Interviewer: The target is a cyclic nucleotide-binding domain-containing protein from unclassified Elusimicrobiota, possibly just one domain of it.

Target sequence: MVYDKTPDELSWLLNFFMKVDMFSALSPEELYEVVRHIRKTNYRKDDRIVEQGTAGDSFFIISKGTAKAILKKDHKTVELGVLGPDQFFGEMALILDQPRSATVMAAEDLECFVLLKTDFQLLVSKNPVFAKIVQTASKERSSKINKKN

Starting minibinder sequence: GLARLRRYATTPEQRALFDEAEALHAQLVAVARDPDATDDEENELIRRIQQAFDKIYAELGPKNFSEEEGAIEQLKVLKSGPTPEQRAERRRRQ

Modelled complex:
Amino acid sequence: MVYDKTPDELSWLLNFFMKVDMFSALSPEELYEVVRHIRKTNYRKDDRIVEQGTAGDSFFIISKGTAKAILKKDHKTVELGVLGPDQFFGEMALILDQPRSATVMAAEDLECFVLLKTDFQLLVSKNPVFAKIVQTASKERSSKINKKN
Amino acid sequence: GLARLRRYATTPEQRALFDEAEALHAQLVAVARDPDATDDEENELIRRIQQAFDKIYAELGPKNFSEEEGAIEQLKVLKSGPTPEQRAERRRRQ
């Protein structure tokens, strides 16, 4: 096999990257690096994929299921939102080099494609379109966190 | 794409591997334009394309091009398939 990915995994990844304009902006060489390093991981309902206050080590793309973003602030637990297929998370800690700003927990059985910090940072550094998409998502999420009581 | 790697084929048997891969590429392009095509048909073509590239790499790769080069050409072929919009429209019908 030229890849360590199934046909279903390749089809899903190609579709995802084209939806966010990321795929059309990646060179074939850059796409190969993503496909080569990205890994599918499964989570059970109520698993904590990332925990508020911990160091960021990965970027996550949801392929199946849903997750909840939860913030503990001023002795309150606040639900920031729900994430589903074709959405991603975990970028804020990697971009800002800060602890995780929120907990992301599986709301049901969840399947993610996961990219390690170093591979994520390399993709961001080489692809302006991807960098802009991730930066925009990070700013929107940071703004939501600042507005919640 | 395939044309870049085909230049390493010097025997009829080697050229036949590329003929097969090109035929599969054409079928994938046709699936993108066919409103009645299914996800199963697309996935089967992807499997056959992977197998065709595995055969090409096994026959020609080690002496002529790297695993990375072969993988990149395969990704170019796979990118010619249905767009996200085409897949979404197909799923709404099914």
């Amino acid at each position: 096999m030229v890849y360590d990915k199934t046909p279903d995994e390749l089809s899903w990844l190609l579709n995802f990257f084209m939806k966010v304009d990321m795929f059309s902006a990646l060179s074939p060489e850059e796409l190969y690096e993503v496909v080569r390093h990205i890994r599918k991981t499964n989570y059970r309902k109520d698993d904590r994929i990332v925990e508020q206050g911990t160091a960021g080590d990965s970027f996550f793309i949801i392929s199946k299921g849903t997750a909840k973003a939860i913030l503990k602030k001023d002795h309150k637990t606040v639900e920031l939102g729900v994430l589903g297929p074709d959405q991603f998370f975990g970028e804020m800690a990697l971009i800002l080099d800060q602890p995780r700003s929120a907990t992301v927990m599986a709301a049901e059985d969840l399947e993610c494609f996961v990219l390690l910090k170093t591979d994520f940072q390399l993709l961001v550094s080489k692809n302006p379109v991807f960098a802009k998409i991730v930066q925009t998502a990070s700013k929107e999420r940071s703004s939501k966190i600042n507005k919640k009581n | 794409g395939l044309a870049r790697l085909r230049r390493y084929a010097t025997t009829p048997e080697q050229r036949a591997l590329f003929d097969e891969a090109e035929a599969l590429h054409a079928q994938l392009v046709a699936v993108a334009r066919d409103p009645d095509a299914t996800d199963d048909e697309e996935n089967e073509l992807i499997r056959r394309i992977q197998q065709a590239f595995d055969k090409i790499y096994a026959e020609l790769g080690p002496k002529n091009f790297s695993e990375e080069e072969g993988a990149i050409e395969q990704l170019k072929v796979l990118k010619s398939g249905p767009t996200p919009e085409q897949r979404a429209e197909r799923r709404r019908r099914q």

Designer: All structures and binding changes here are computational predictions, not experimental observations.

Interviewer: What happens with Leu75→Tyr, Lys79→Asp and Arg91→Val in the binder?

Designer: Predicted affinity is much lower, and the variant has no reliable placement. In helix 4, Leu75 lies against target Tyr3, Leu31 and Tyr32, and Lys79 against target Phe23. Removing helix 5's Arg91 might ease repulsion from target Lys19, but a bulky ring or short acid may fit the hydrophobic patch poorly. The substitutions cannot be judged separately.

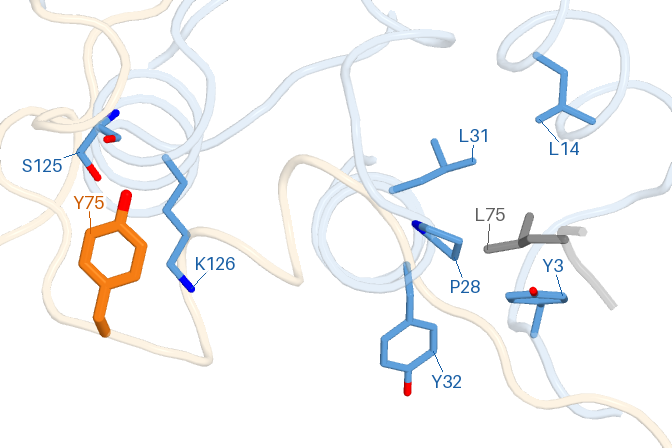
Leu75→Tyr overlaid on the earlier pose near target Tyr3, Leu31 and Tyr32, with the old side chain gray, the new one orange and target residues blue. These views use one predicted model apiece and draw its polar contacts as dashes; the description keeps to bonds found in a majority of the models.

Interviewer: What about Leu78→Arg?

Designer: The predicted effect is strongly negative. Leu78, in helix 4, touches target Leu14, whereas with arginine the binding mode is uncertain. A charge probably suits that greasy contact badly.

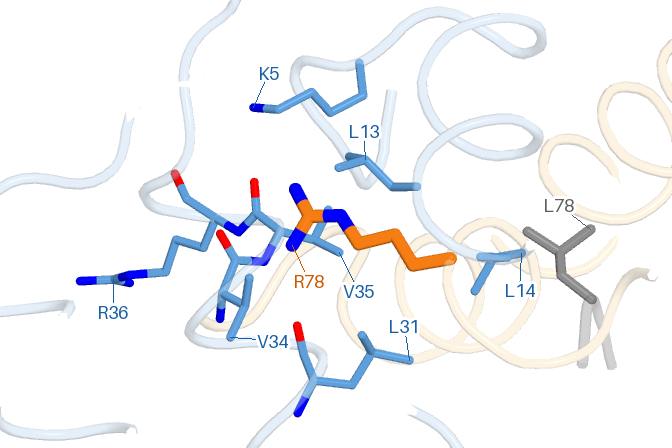
Leu78→Arg overlaid on the earlier pose, with target Leu13, Leu14 and Leu31.

Interviewer: And Arg47→Gln, Leu78→Gln and Arg87→Glu together?

Designer: Predicted affinity is far lower, again without a dependable pose. The original residues contact target Pro7, Leu14 and Asn15, respectively. A polar group at 78 could be the trouble, but the other substitutions may contribute.

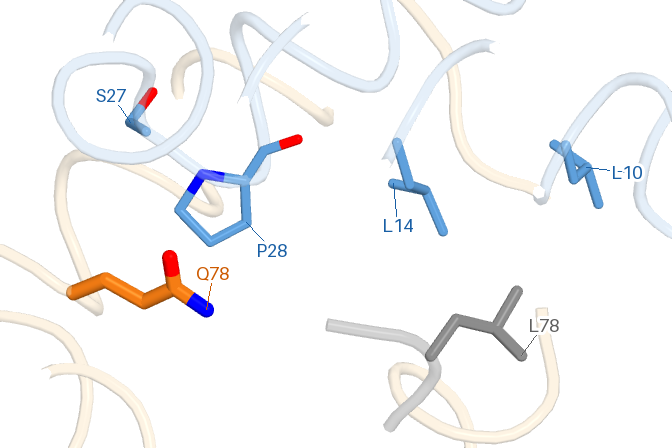
Leu78→Gln overlaid on the earlier pose, with target Leu10, Leu14 and Pro28.

Interviewer: How does Lys76→Arg fare?

Designer: Predicted affinity is higher, making this the incumbent. Arginine keeps lysine's contact with target Pro28 and adds a salt bridge to target Glu29, plausibly through its longer reach and broad charged tip. Nearby, binder Leu75 gains contact with target Leu14 and Pro28, and binder Lys79 hydrogen-bonds to the backbone of target Ser24.

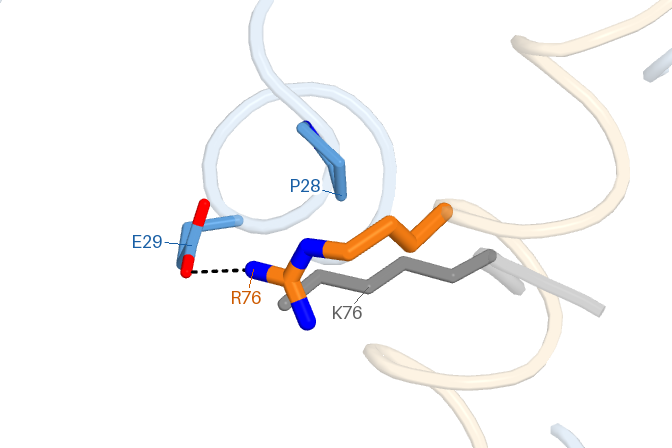
Lys76→Arg beside target Pro28 and Glu29.

Interviewer: What does Arg91→Tyr do?

Designer: Its predicted effect is negative, so the incumbent stays. Arginine only grazes target Lys19, while tyrosine rests against it. Despite that and added packing elsewhere, binder Arg87 loses its hydrogen bond to the backbone of target Met18, which may outweigh the gains.

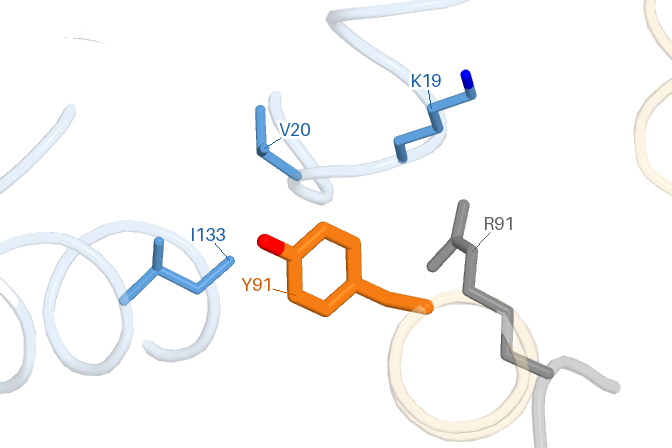
Arg91→Tyr near target Lys19, Val20 and Ile133, with the old binder overlaid on the new pose.

Interviewer: Suppose we pair Asp54→Glu with Pro82→Asn?

Designer: Predicted affinity is higher, and both carry forward. In helix 3, Asp54 hydrogen-bonds to the backbone of target Met1, but glutamate finds no lasting partner. In the loop, Asn82 meets target Met18, where proline has no stable contact. Binder Ile46, Glu67 and Ile72 also gain contacts with target Leu14, Val2 and Pro28, respectively. The extra packing may help, though neither substitution can claim the credit alone.

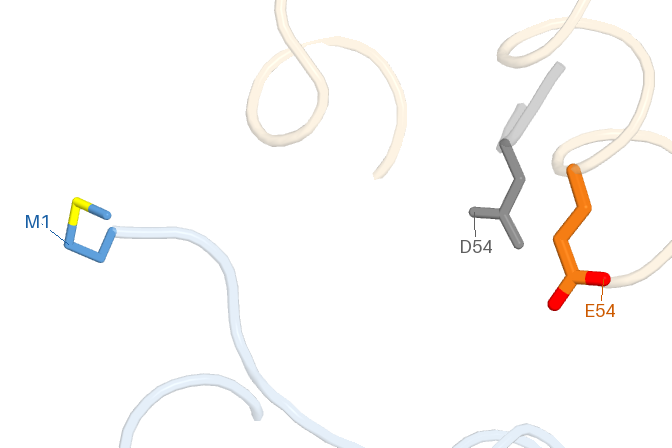
Asp54→Glu near target Met1.

Interviewer: What of Gln50→Tyr, Lys79→Val and Arg87→Trp?

Designer: The predicted effect is heavily negative, leaving no trustworthy pose. In the incumbent, Gln50 hydrogen-bonds to the backbone of target Pro7 and Ser11, and Lys79 to that of target Ser24 and Leu26. Arg87 bonds to the target's Met18 backbone and pairs with its Asp21. These less polar replacements probably cannot reproduce that network, though their individual costs are unknown.

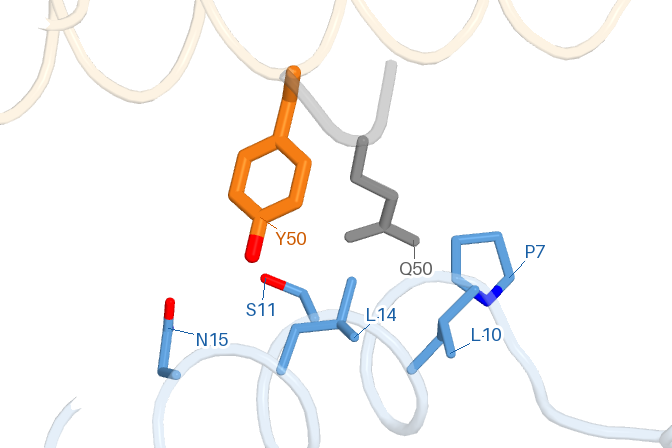
Gln50→Tyr overlaid on the earlier pose, with target Pro7, Leu10 and Ser11.

Interviewer: And Asn43→Ser?

Designer: This becomes the incumbent, with higher predicted affinity. Asparagine, in helix 3, simply touches target Asn15, while serine hydrogen-bonds to it, perhaps because the small hydroxyl fits better. Binder Lys79 gains contact with target Ser27, although binder Gln50 loses its bond to the target's Ser11 backbone and binder Leu75 leaves target Leu14.

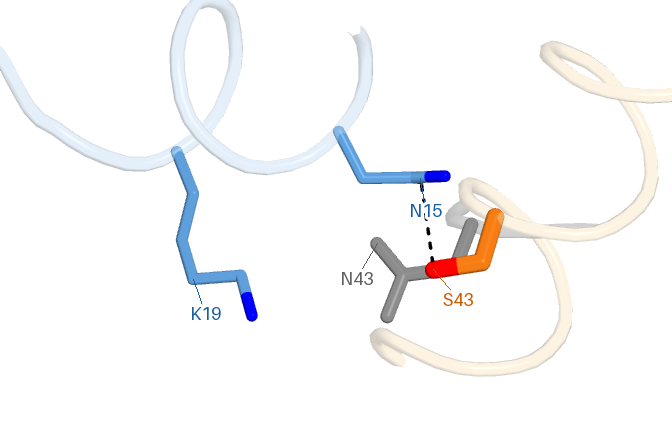
Asn43→Ser with target Asn15 and Lys19.

Interviewer: What comes of Arg33→Ala with Gly70→Arg?

Designer: Predicted affinity is essentially unchanged, so neither is kept. Position 33, in helix 2, has no persistent target contact with either residue. Nor does Gly70 in helix 4, and its replacement merely brushes target Val2.

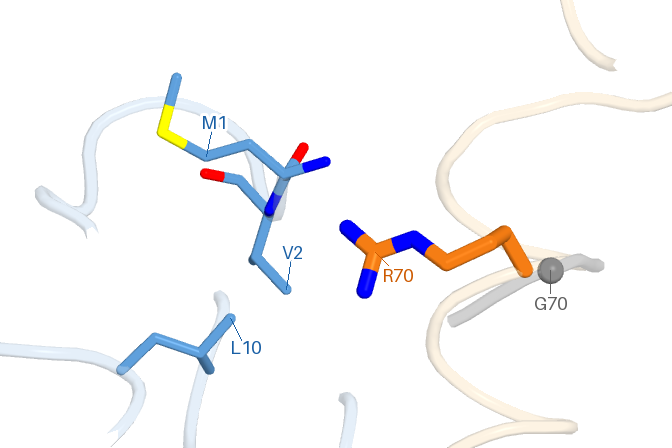
Gly70→Arg near target Met1, Val2 and Leu10.

Interviewer: How about Gly70→Arg with Ala16→Arg and Asn82→Pro?

Designer: The predicted effect is positive, and the incumbent takes all three, restoring proline at 82. Direct contacts explain little: position 16 in helix 2 stays unengaged, Arg70 skims target Leu10 and Leu14, and Pro82 gives up asparagine's faint contact with target Met18.

The pose shifts, however. Binder Glu68 forms a salt bridge with target Arg36, and binder Glu67 and Ala71 settle against target Leu10. Meanwhile binder Ile46, Gln50 and Glu67 leave target Asn15, Leu10 and Val2, respectively. Better seating of helix 4 may explain the gain, but no single substitution is shown to cause it.

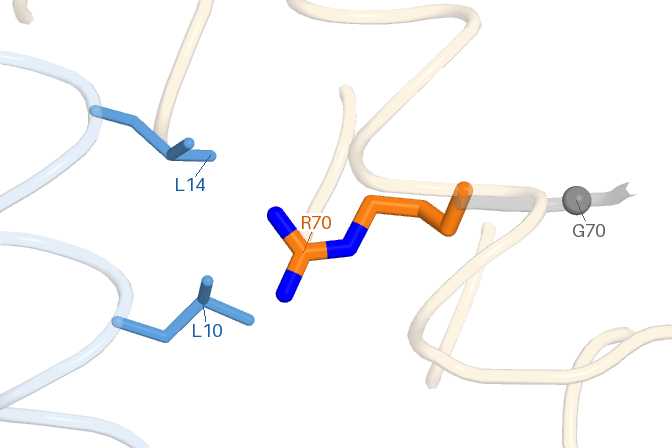
Gly70→Arg beside target Leu10 and Leu14.

Interviewer: What follows from Pro84→Thr?

Designer: Much lower predicted affinity. Pro84, in helix 5, rests against target Asp21 and Ser24, and threonine keeps only Asp21. That seems a small loss for such a drop, so proline's rigidity may matter too.

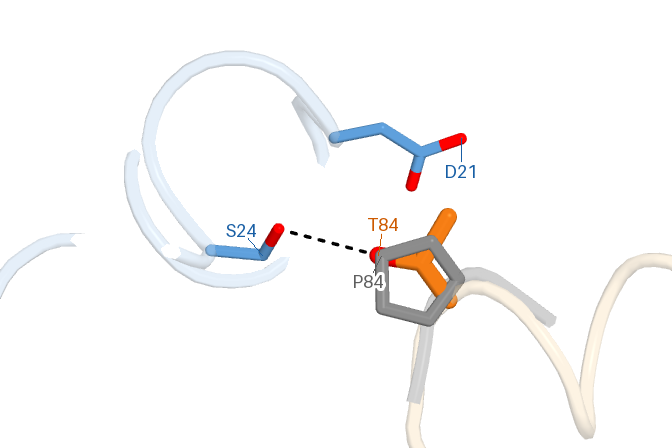
Pro84→Thr with target Asp21 and Ser24.

Interviewer: And Gln50→Arg?

Designer: Predicted affinity is far lower, and the binder's position becomes uncertain. Glutamine sits against target Ser11, where a longer, charged side chain may not fit. Crowding could also apply to the earlier tyrosine.

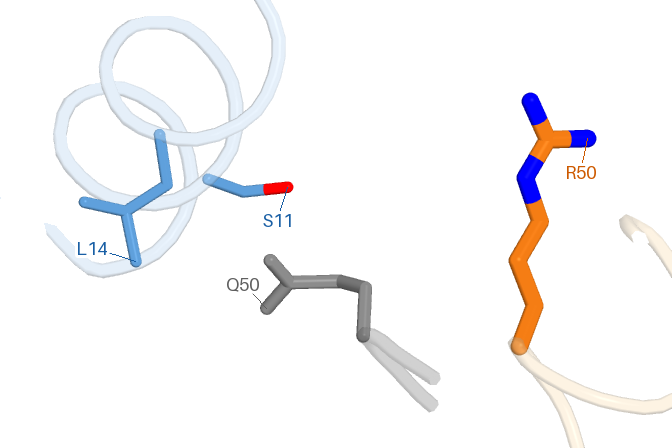
Gln50→Arg overlaid on the earlier pose, with target Ser11 and Leu14.

Interviewer: What about combining Leu75→Asn, Arg76→Lys and Pro84→Glu?

Designer: The predicted effect is sharply negative, with no credible docked arrangement. Asparagine replaces a leucine nestled among target Leu14, Pro28 and Leu31. Lysine undoes the substitution that brought the salt bridge to target Glu29, and glutamate would put an acid beside target Asp21. Any of these could hurt.

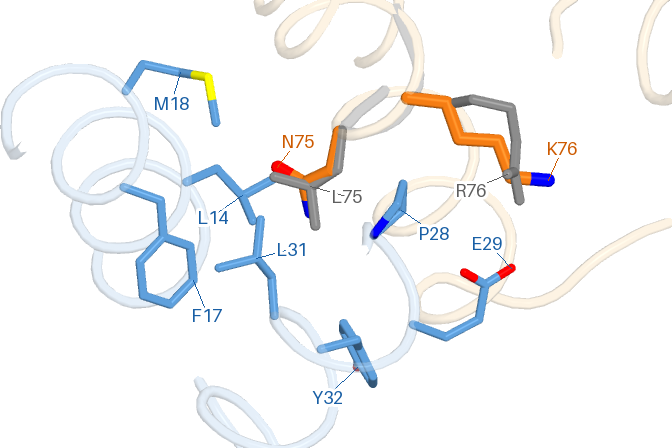
Leu75→Asn and Arg76→Lys overlaid on the earlier pose, with target Leu14, Pro28, Glu29 and Leu31.

Interviewer: How does Leu78→Ile compare?

Designer: Predicted affinity is much lower. Both isomers touch target Met18, but with isoleucine, binder Glu67 and Ala71 lose target Leu10, and binder Glu68 loses its salt bridge to target Arg36. Added contacts from binder Ser43 to target Asn15 and binder Arg87 to target Met18 do not compensate. Branching near the backbone may unseat helix 4, suggesting that shape matters alongside hydrophobicity.

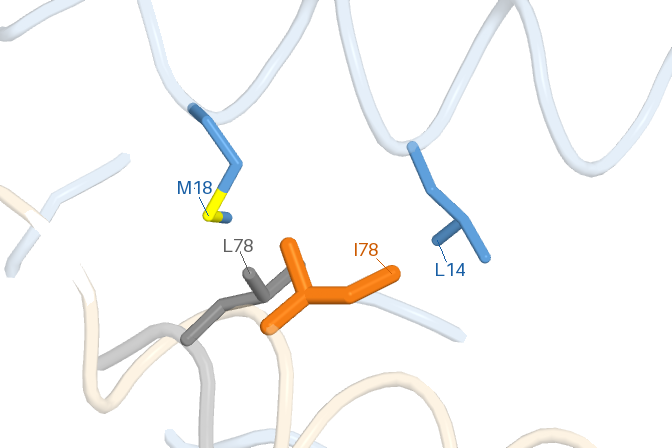
Leu78→Ile with target Leu14 and Met18.

Interviewer: And Leu78→Arg in this incumbent?

Designer: The predicted effect is again strongly negative, and no convincing pose emerges. Leucine now faces target Met18 rather than Leu14, but that is still a nonpolar partner, presumably ill suited to arginine.

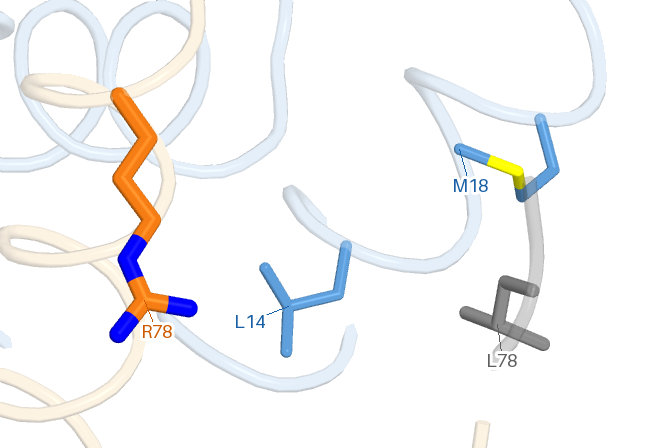
Leu78→Arg overlaid on the earlier pose, with target Leu14 and Met18.

Interviewer: Which design is best overall?

Designer: The one carrying Ala16→Arg, Asn43→Ser, Asp54→Glu, Gly70→Arg and Lys76→Arg. Its predicted affinity is much higher than the starting design's, and its interface is confidently modelled.

Final sequence: GLARLRRYATTPEQRRLFDEAEALHAQLVAVARDPDATDDEESELIRRIQQAFEKIYAELGPKNFSEEERAIEQLRVLKSGPTPEQRAERRRRQ

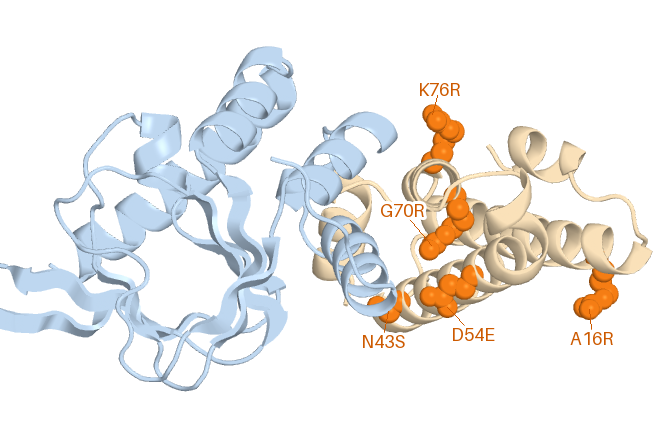
The final complex, with the target pale blue, the binder pale orange and side chains that differ from the start as orange spheres.

Interviewer: What does this target want from a binder?

Designer: The predictions favor a closely fitted, nonpolar face on helix 4. Leu75 covers target Leu14, Pro28 and Leu31, and Leu78 meets target Met18. Small Ala71 sits against target Leu10 and Tyr32, and Ile72 against target Glu29 and Tyr32.

Around that face, they favor complementary charges: Arg76 for target Glu29, Glu68 for target Arg36, and Arg87 for target Asp21 and the Met18 backbone. Lys79 donates hydrogen bonds to the backbone of target Ser24 and Leu26. Neutral Gln50 suits target Ser11, and rigid Pro84 suits target Asp21 and Ser24.

They argue against arginine or even isoleucine at 78, arginine at 50, threonine at 84 and tyrosine at 91. Replacing Leu75, Lys79 or Arg87 also looks risky, though that evidence comes only from combined substitutions.